Scientist: The target is a WXG100 family type VII secretion target from Streptosporangiaceae.

Its sequence is: MTREQVEQALRRAERLADQARTSLDRAVALMSQNVWTGPAAQRFGHELTGQRQVLLTACTEAVDELRALLARTPMDNPG

The starting minibinder is: SLEEKIANLKEKAETLEEFIEALKELLEIAREIGKKKFEKVFKNFIEFLKDAKEEVEEAIEEVKEELAAEQ

In silico complex, binder last:
Amino acid sequence: MTREQVEQALRRAERLADQARTSLDRAVALMSQNVWTGPAAQRFGHELTGQRQVLLTACTEAVDELRALLARTPMDNPG
Amino acid sequence: SLEEKIANLKEKAETLEEFIEALKELLEIAREIGKKKFEKVFKNFIEFLKDAKEEVEEAIEEVKEELAAEQ
């Protein structure tokens, strides 16, 4: 990958990670409204809460891996 | 009201779909950078959310049947 391709992938990953976190927070908030209830809703709420950190960690690590790749890619676009 | 329940459940289904779409894009990025660990996490989450969306859609149909029975 060129440096420009890595930079574009990093910016895209940062946007998508933020979208995923926002969507996760919205889903958690919707579960708190108690409109959908019963055993299926309880299983989903439990699984979502238990899996939240796994998702956020994967997003953070993916972004960090792209930042590390950028640092290893030769700089040929100064400022 | 049952109509409000349907609207709120539809909003949940739409939120889950948006979440799934964002994760599909992240899965593509994980594939491009060759990180199998991240691919597995995103793929598993997508499947979990698809199952949850199906359950919400089933709940919508149950409320619709209940609404029809009241009218």

All structures and effects on binding here are computed predictions, not measurements.

What does A22G, in the binder's first helix, do?

Colleague: The candidate is predicted to bind worse. The alanine only grazes target L16, Q19 and A20, and with glycine the binder cannot be placed reliably, so there are no new contacts to compare. Glycine may loosen the helix or remove a small but useful surface. The starting design remains the running best.

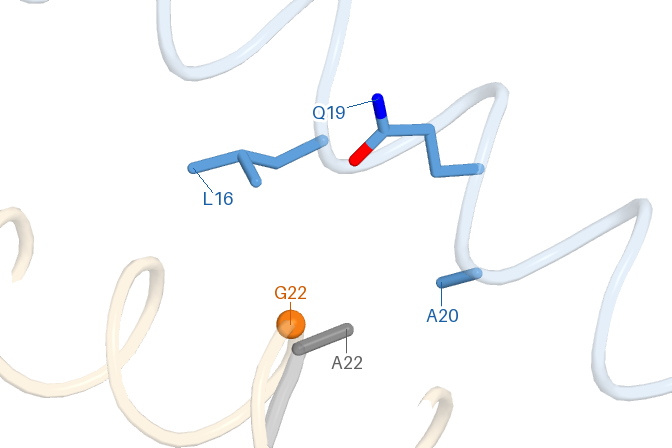
Binder A22G beside target L16, Q19 and A20, with the old side chain in gray, the new in orange and target residues in blue. In every panel, a dashed line is a polar contact in that particular model; some don't hold up in repeat predictions, and the text doesn't count them.

Scientist: What about E11R, earlier in that helix?

Colleague: The modelled interaction gets weaker, and the substitution is dropped. The glutamate brushes target L30, while the arginine version has no dependable bound arrangement. Reversing the charge might bring repulsion from target R26, a helical turn from L30, but that is an inference.

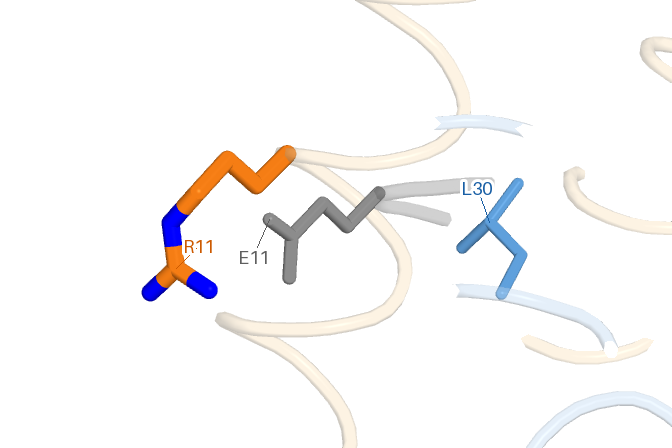
Binder E11R with target L30.

Scientist: Suppose E11Q and L16I in the first helix come with K37H in the second.

Colleague: Predicted binding is worse, so the starting design stays. Originally, binder E11 skims target L30, binder L16 rests against target F44, and binder K37 forms a salt bridge with target E61. The new complex is too uncertain to read. Losing the charge pair or reshaping the leucine could hurt, but the effects cannot be separated.

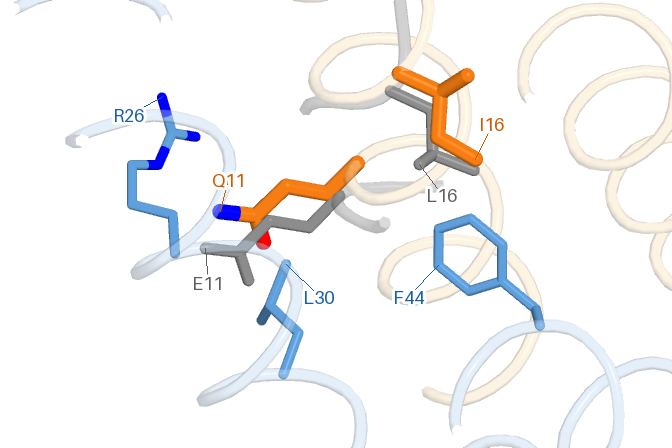
Binder L16I and E11Q with target R26, L30 and F44.

Scientist: How does F38L fare, in the second helix?

Colleague: It is predicted to bind far better and becomes the running best. Phenylalanine lies against target E61, A62 and E65, whereas leucine meets A58, E61 and A62. The smaller hydrophobic side chain may fit more comfortably over those two alanines. Elsewhere, binder F45 trades target L48 for V54, and binder L23 loses target L55.

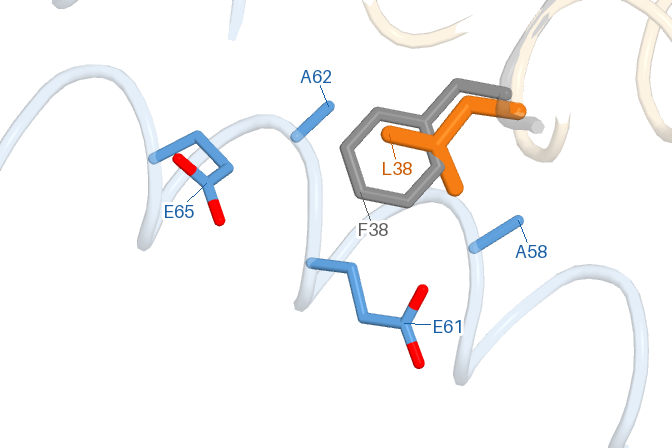
Binder F38L with target A58, E61, A62 and E65.

Scientist: And E25G, in the first helix?

Colleague: The modelled interaction gets stronger, so E25G is carried forward. Glutamate makes a salt bridge with target R12 and leans on target L16, while glycine hardly reaches either. Those losses don't explain the gain, but binder L16, A22 and L23 pick up contacts with target F44, A20 and L55, respectively. Removing the side chain may let the helix settle better.

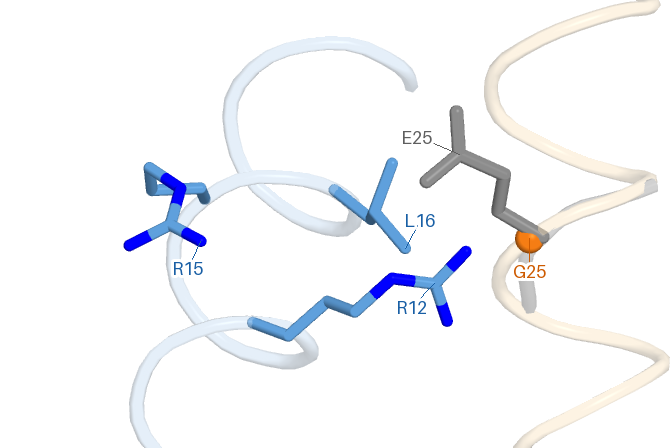
Binder E25G with target R12, R15 and L16.

Scientist: What happens with N8V and A52G, one in each helix?

Colleague: This pair is predicted to bind better, and both join the running best. Valine, like asparagine, contacts target V35, and is plausibly a better partner for that hydrophobic loop residue. Binder A52 sits against target F44, while glycine only grazes F44 and W36. Binder K5, E11 and T15 gain target V35, L30 and S23, respectively, although target L30 loses its contact with binder T15 and its backbone hydrogen bond with binder K12. Neither substitution can take the credit alone.

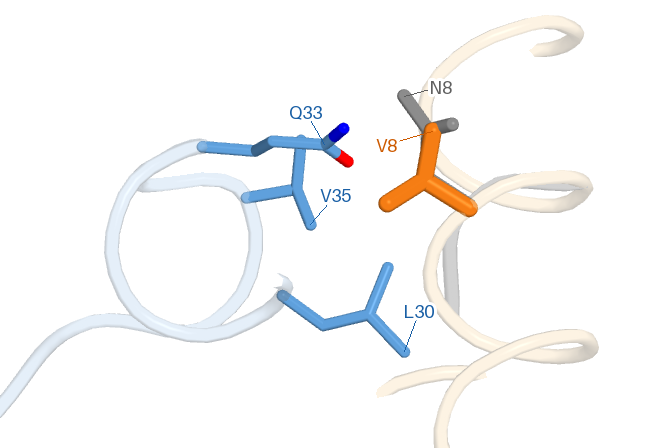
Binder N8V with target L30, Q33 and V35.

Scientist: What does E55G do, further along the second helix?

Colleague: Predicted binding is about the same, so E55 stays. The glutamate lies against target W36, which glycine scarcely reaches. Binder A59 now meets that tryptophan, perhaps making up the difference.

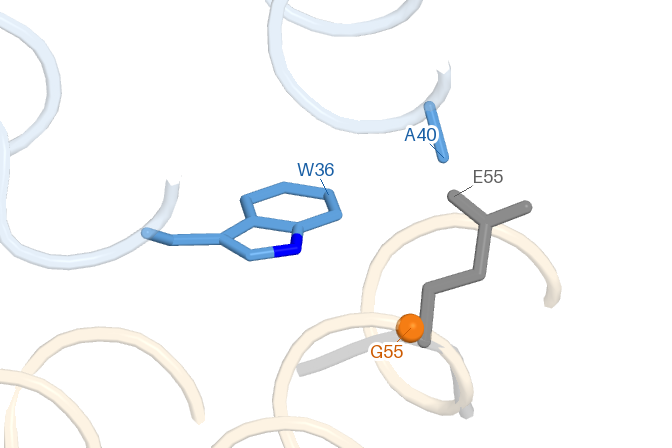
Binder E55G with target W36 and A40.

Scientist: Take T15E and E32W in the first helix, together with E55M.

Colleague: The modelled interaction is essentially unchanged, and none is kept. Binder T15 contacts target S23, R26 and A27, while glutamate retains only R26. Binder E32 has no steady partner, but tryptophan reaches target M1, V6, A9 and L66. Methionine keeps target W36 and adds A40 and F44. Meanwhile, the salt bridge to target R26 passes from binder E11 to E18, and binder E11 and K12 lose target L30 and M31, respectively. Gains and losses may cancel.

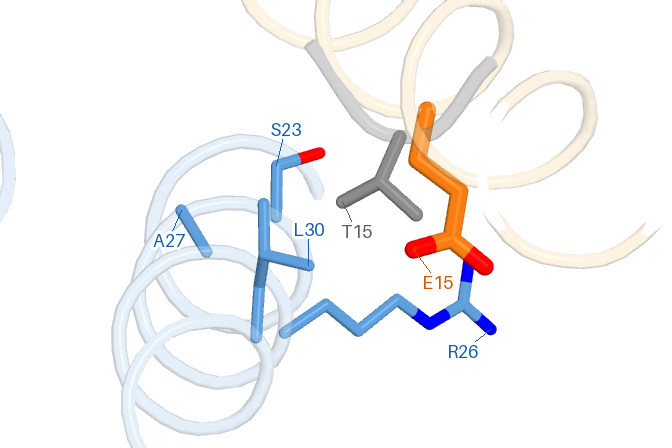
Binder T15E with target S23, R26, A27 and L30.

Scientist: How about F45T, in the second helix?

Colleague: The candidate is predicted to bind about as well, leaving the running best as it is. Phenylalanine contacts target Q51 and L55, and threonine keeps only L55. The aromatic ring appears dispensable here.

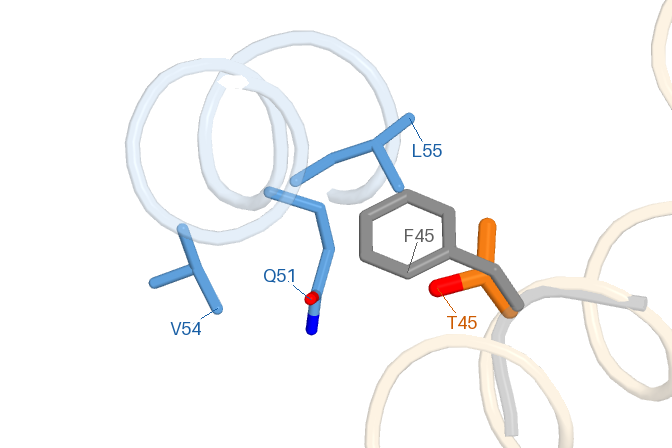
Binder F45T with target Q51, V54 and L55.

Scientist: And if F45T comes with nearby V41I, plus K12L in the first helix?

Colleague: Then the modelled interaction gets stronger, and all three enter the running best. Binder K12 hydrogen-bonds to the backbone of target A27 and lies along L30, M31 and W36. Leucine contacts just A27 and L30, but takes a charge out of a hydrophobic patch. Isoleucine at 41 keeps target A58 and adds V54, while threonine again keeps L55 and loses Q51. Since F45T alone changes little, the gain probably involves one or both of the others.

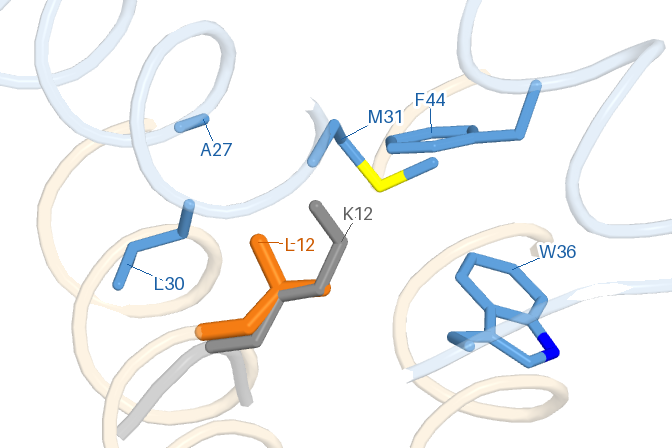
Binder K12L with target A27, L30, M31, W36 and F44.

Scientist: What comes of V56A, in the second helix?

Colleague: There is no clear change in predicted binding, so valine stays. Both side chains touch target W36. With alanine, binder L12 and A59 also reach that tryptophan, and L12 adds target M31, so other residues may compensate for the smaller side chain.

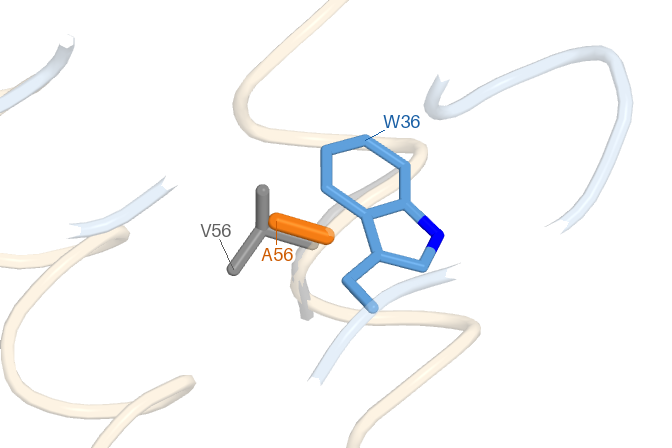
Binder V56A with target W36.

Scientist: Consider I29V in the first helix with L49I in the second.

Colleague: The modelled interaction holds about level, and neither is adopted. Binder I29 contacts target R12 and A13, while valine keeps only A13. Either residue at 49 meets target F44. Binder L26 gains target A17, and binder A59 gains target W36. These conservative substitutions seem to preserve enough hydrophobic contact.

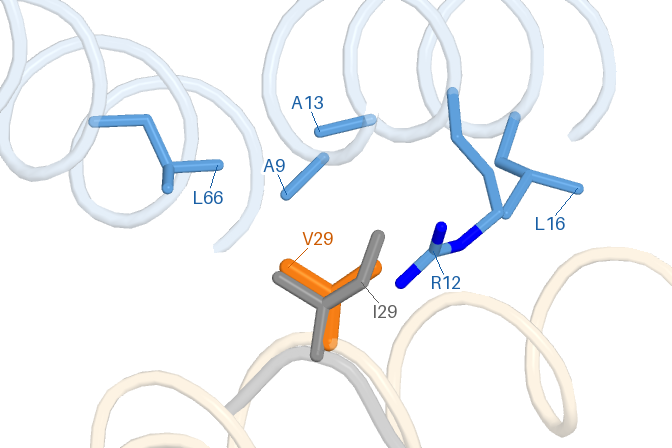
Binder I29V with target A9, R12, A13, L16 and L66.

Scientist: What about F19I, in the middle of the first helix?

Colleague: It is predicted to bind much the same, so F19 remains. The ring spans target A20, S23, L24 and L55, whereas isoleucine reaches only S23 and L24, and binder L49 loses target F44. Possibly offsetting that, binder E18 hydrogen-bonds to target S23, and binder L12 and L26 gain target M31 and A13, respectively.

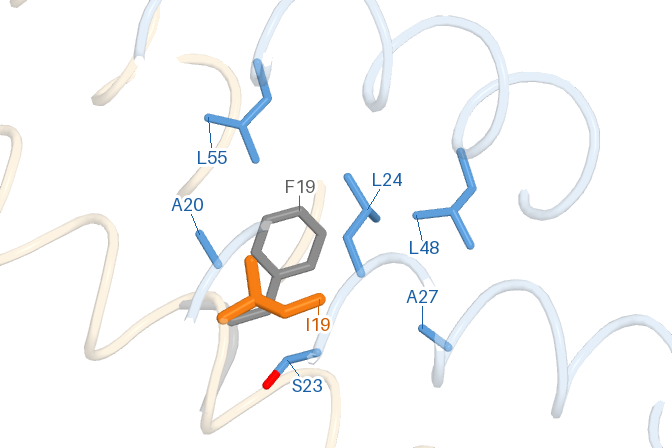
Binder F19I with target A20, S23, L24, A27, L48 and L55.

Scientist: How do E18W and L23N in the first helix fare with F48V in the second?

Colleague: Predicted binding hardly moves, and the running best stands. Binder E18 only brushes target S23, while tryptophan lies against target Q19, with a hydrogen bond involving the backbone. Asparagine at 23 nearly loses leucine's contact with target L55. Binder F48 covers target F44, E47 and L48, but valine keeps only E47. New contacts, including binder L12 with target M31 and binder A59 with target W36, may balance those losses.

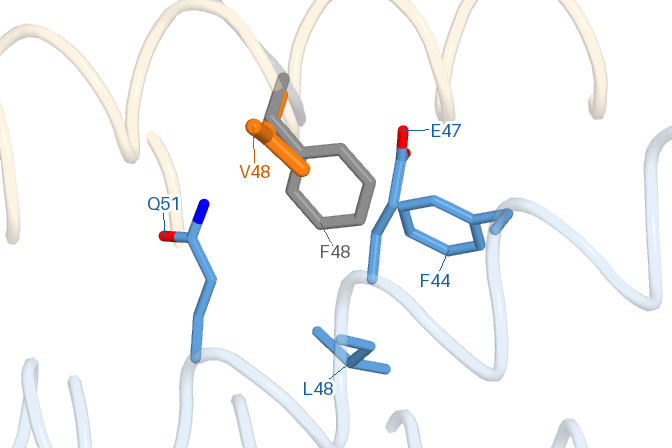
Binder F48V with target F44, E47, L48 and Q51.

Scientist: And K35R, in the loop between the helices, combined with V56A?

Colleague: The modelled interaction is about as strong as before, so neither is retained. Arginine reproduces lysine's contact and salt bridge with target E65, suggesting that either positive side chain serves. Alanine keeps valine's contact with target W36, and binder L12 and A59 make the same gains as with V56A alone.

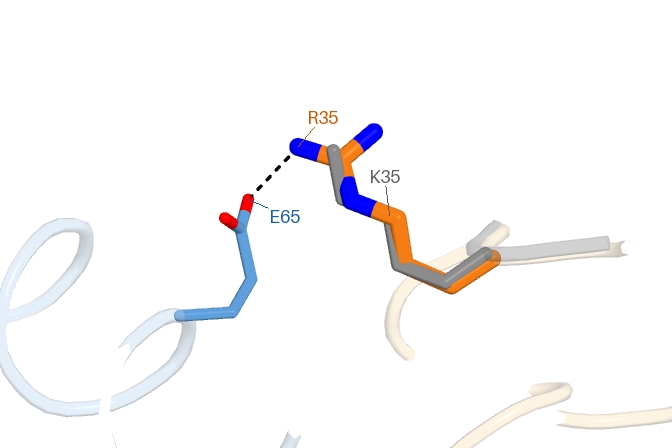
Binder K35R with target E65.

Scientist: What do E11Q, E18K and L26Q do, all in the first helix?

Colleague: This candidate is predicted to bind similarly and is not carried forward. At binder position 11, the salt bridge to target R26 becomes a hydrogen bond, and contact with target L30 persists. Position 18 exchanges a faint touch on target S23 for a backbone hydrogen bond with Q19. Glutamine at 26 keeps leucine's contact with target L16, adds C59 and hydrogen-bonds to the backbone of A13. Together, the new hydrogen bonds bring no evident advantage.

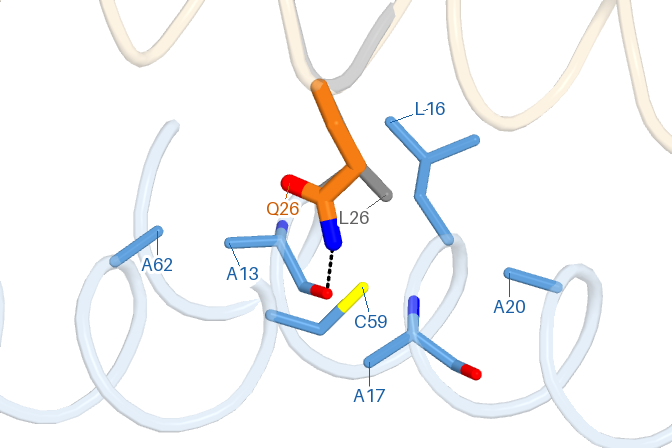
Binder L26Q with target A13, L16, A17, A20, C59 and A62.

Scientist: Which design comes out best overall?

Colleague: The one carrying N8V, K12L, E25G, F38L, V41I, F45T and A52G. It is predicted to bind far better than the start, with a confidently modelled interface.

Its sequence is: SLEEKIAVLKELAETLEEFIEALKGLLEIAREIGKKKLEKIFKNTIEFLKDGKEEVEEAIEEVKEELAAEQ

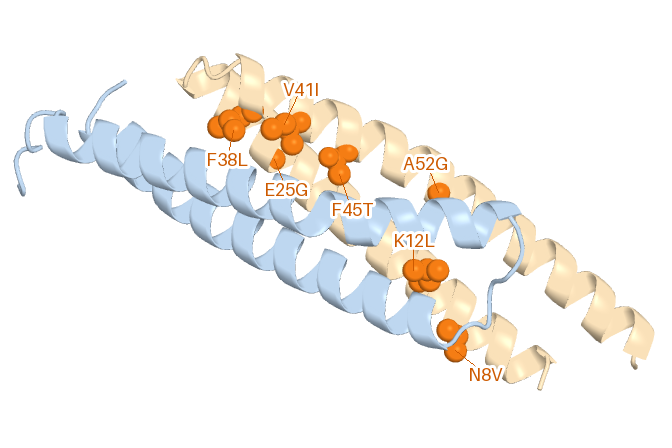
The final complex, with the target in pale blue, the binder in pale orange and side chains that differ from the start as orange spheres.

Scientist: So what does this target want from a binder?

Colleague: The predictions favor a mostly hydrophobic face across both binder helices. On the first, V8, L9 and L12 cover target A27, L30 and the V35 and W36 loop, while F19, A22, L26 and I29 follow the target helix from L24 back to R12. On the second, L38, I41 and F42 cover the target from V54 to A62, and F48 and L49 join binder L16 around target F44. Binder E11 and K35 add salt bridges to target R26 and E65.

Fit appears to matter more than bulk. The clearest predicted preferences are leucine over phenylalanine at binder position 38 and glycine over glutamate at 25. The hydrophobic choices at 8, 12 and 41 are supported only in combinations. Positions 19, 45 and 56 tolerate smaller side chains, and 35 accepts lysine or arginine.

The predictions argue against glycine at 22, arginine at 11 and the E11Q, L16I and K37H combination, though each is seen only in the starting design. Glycine therefore needs judging site by site, and extra contacts alone are no reason to expect stronger binding.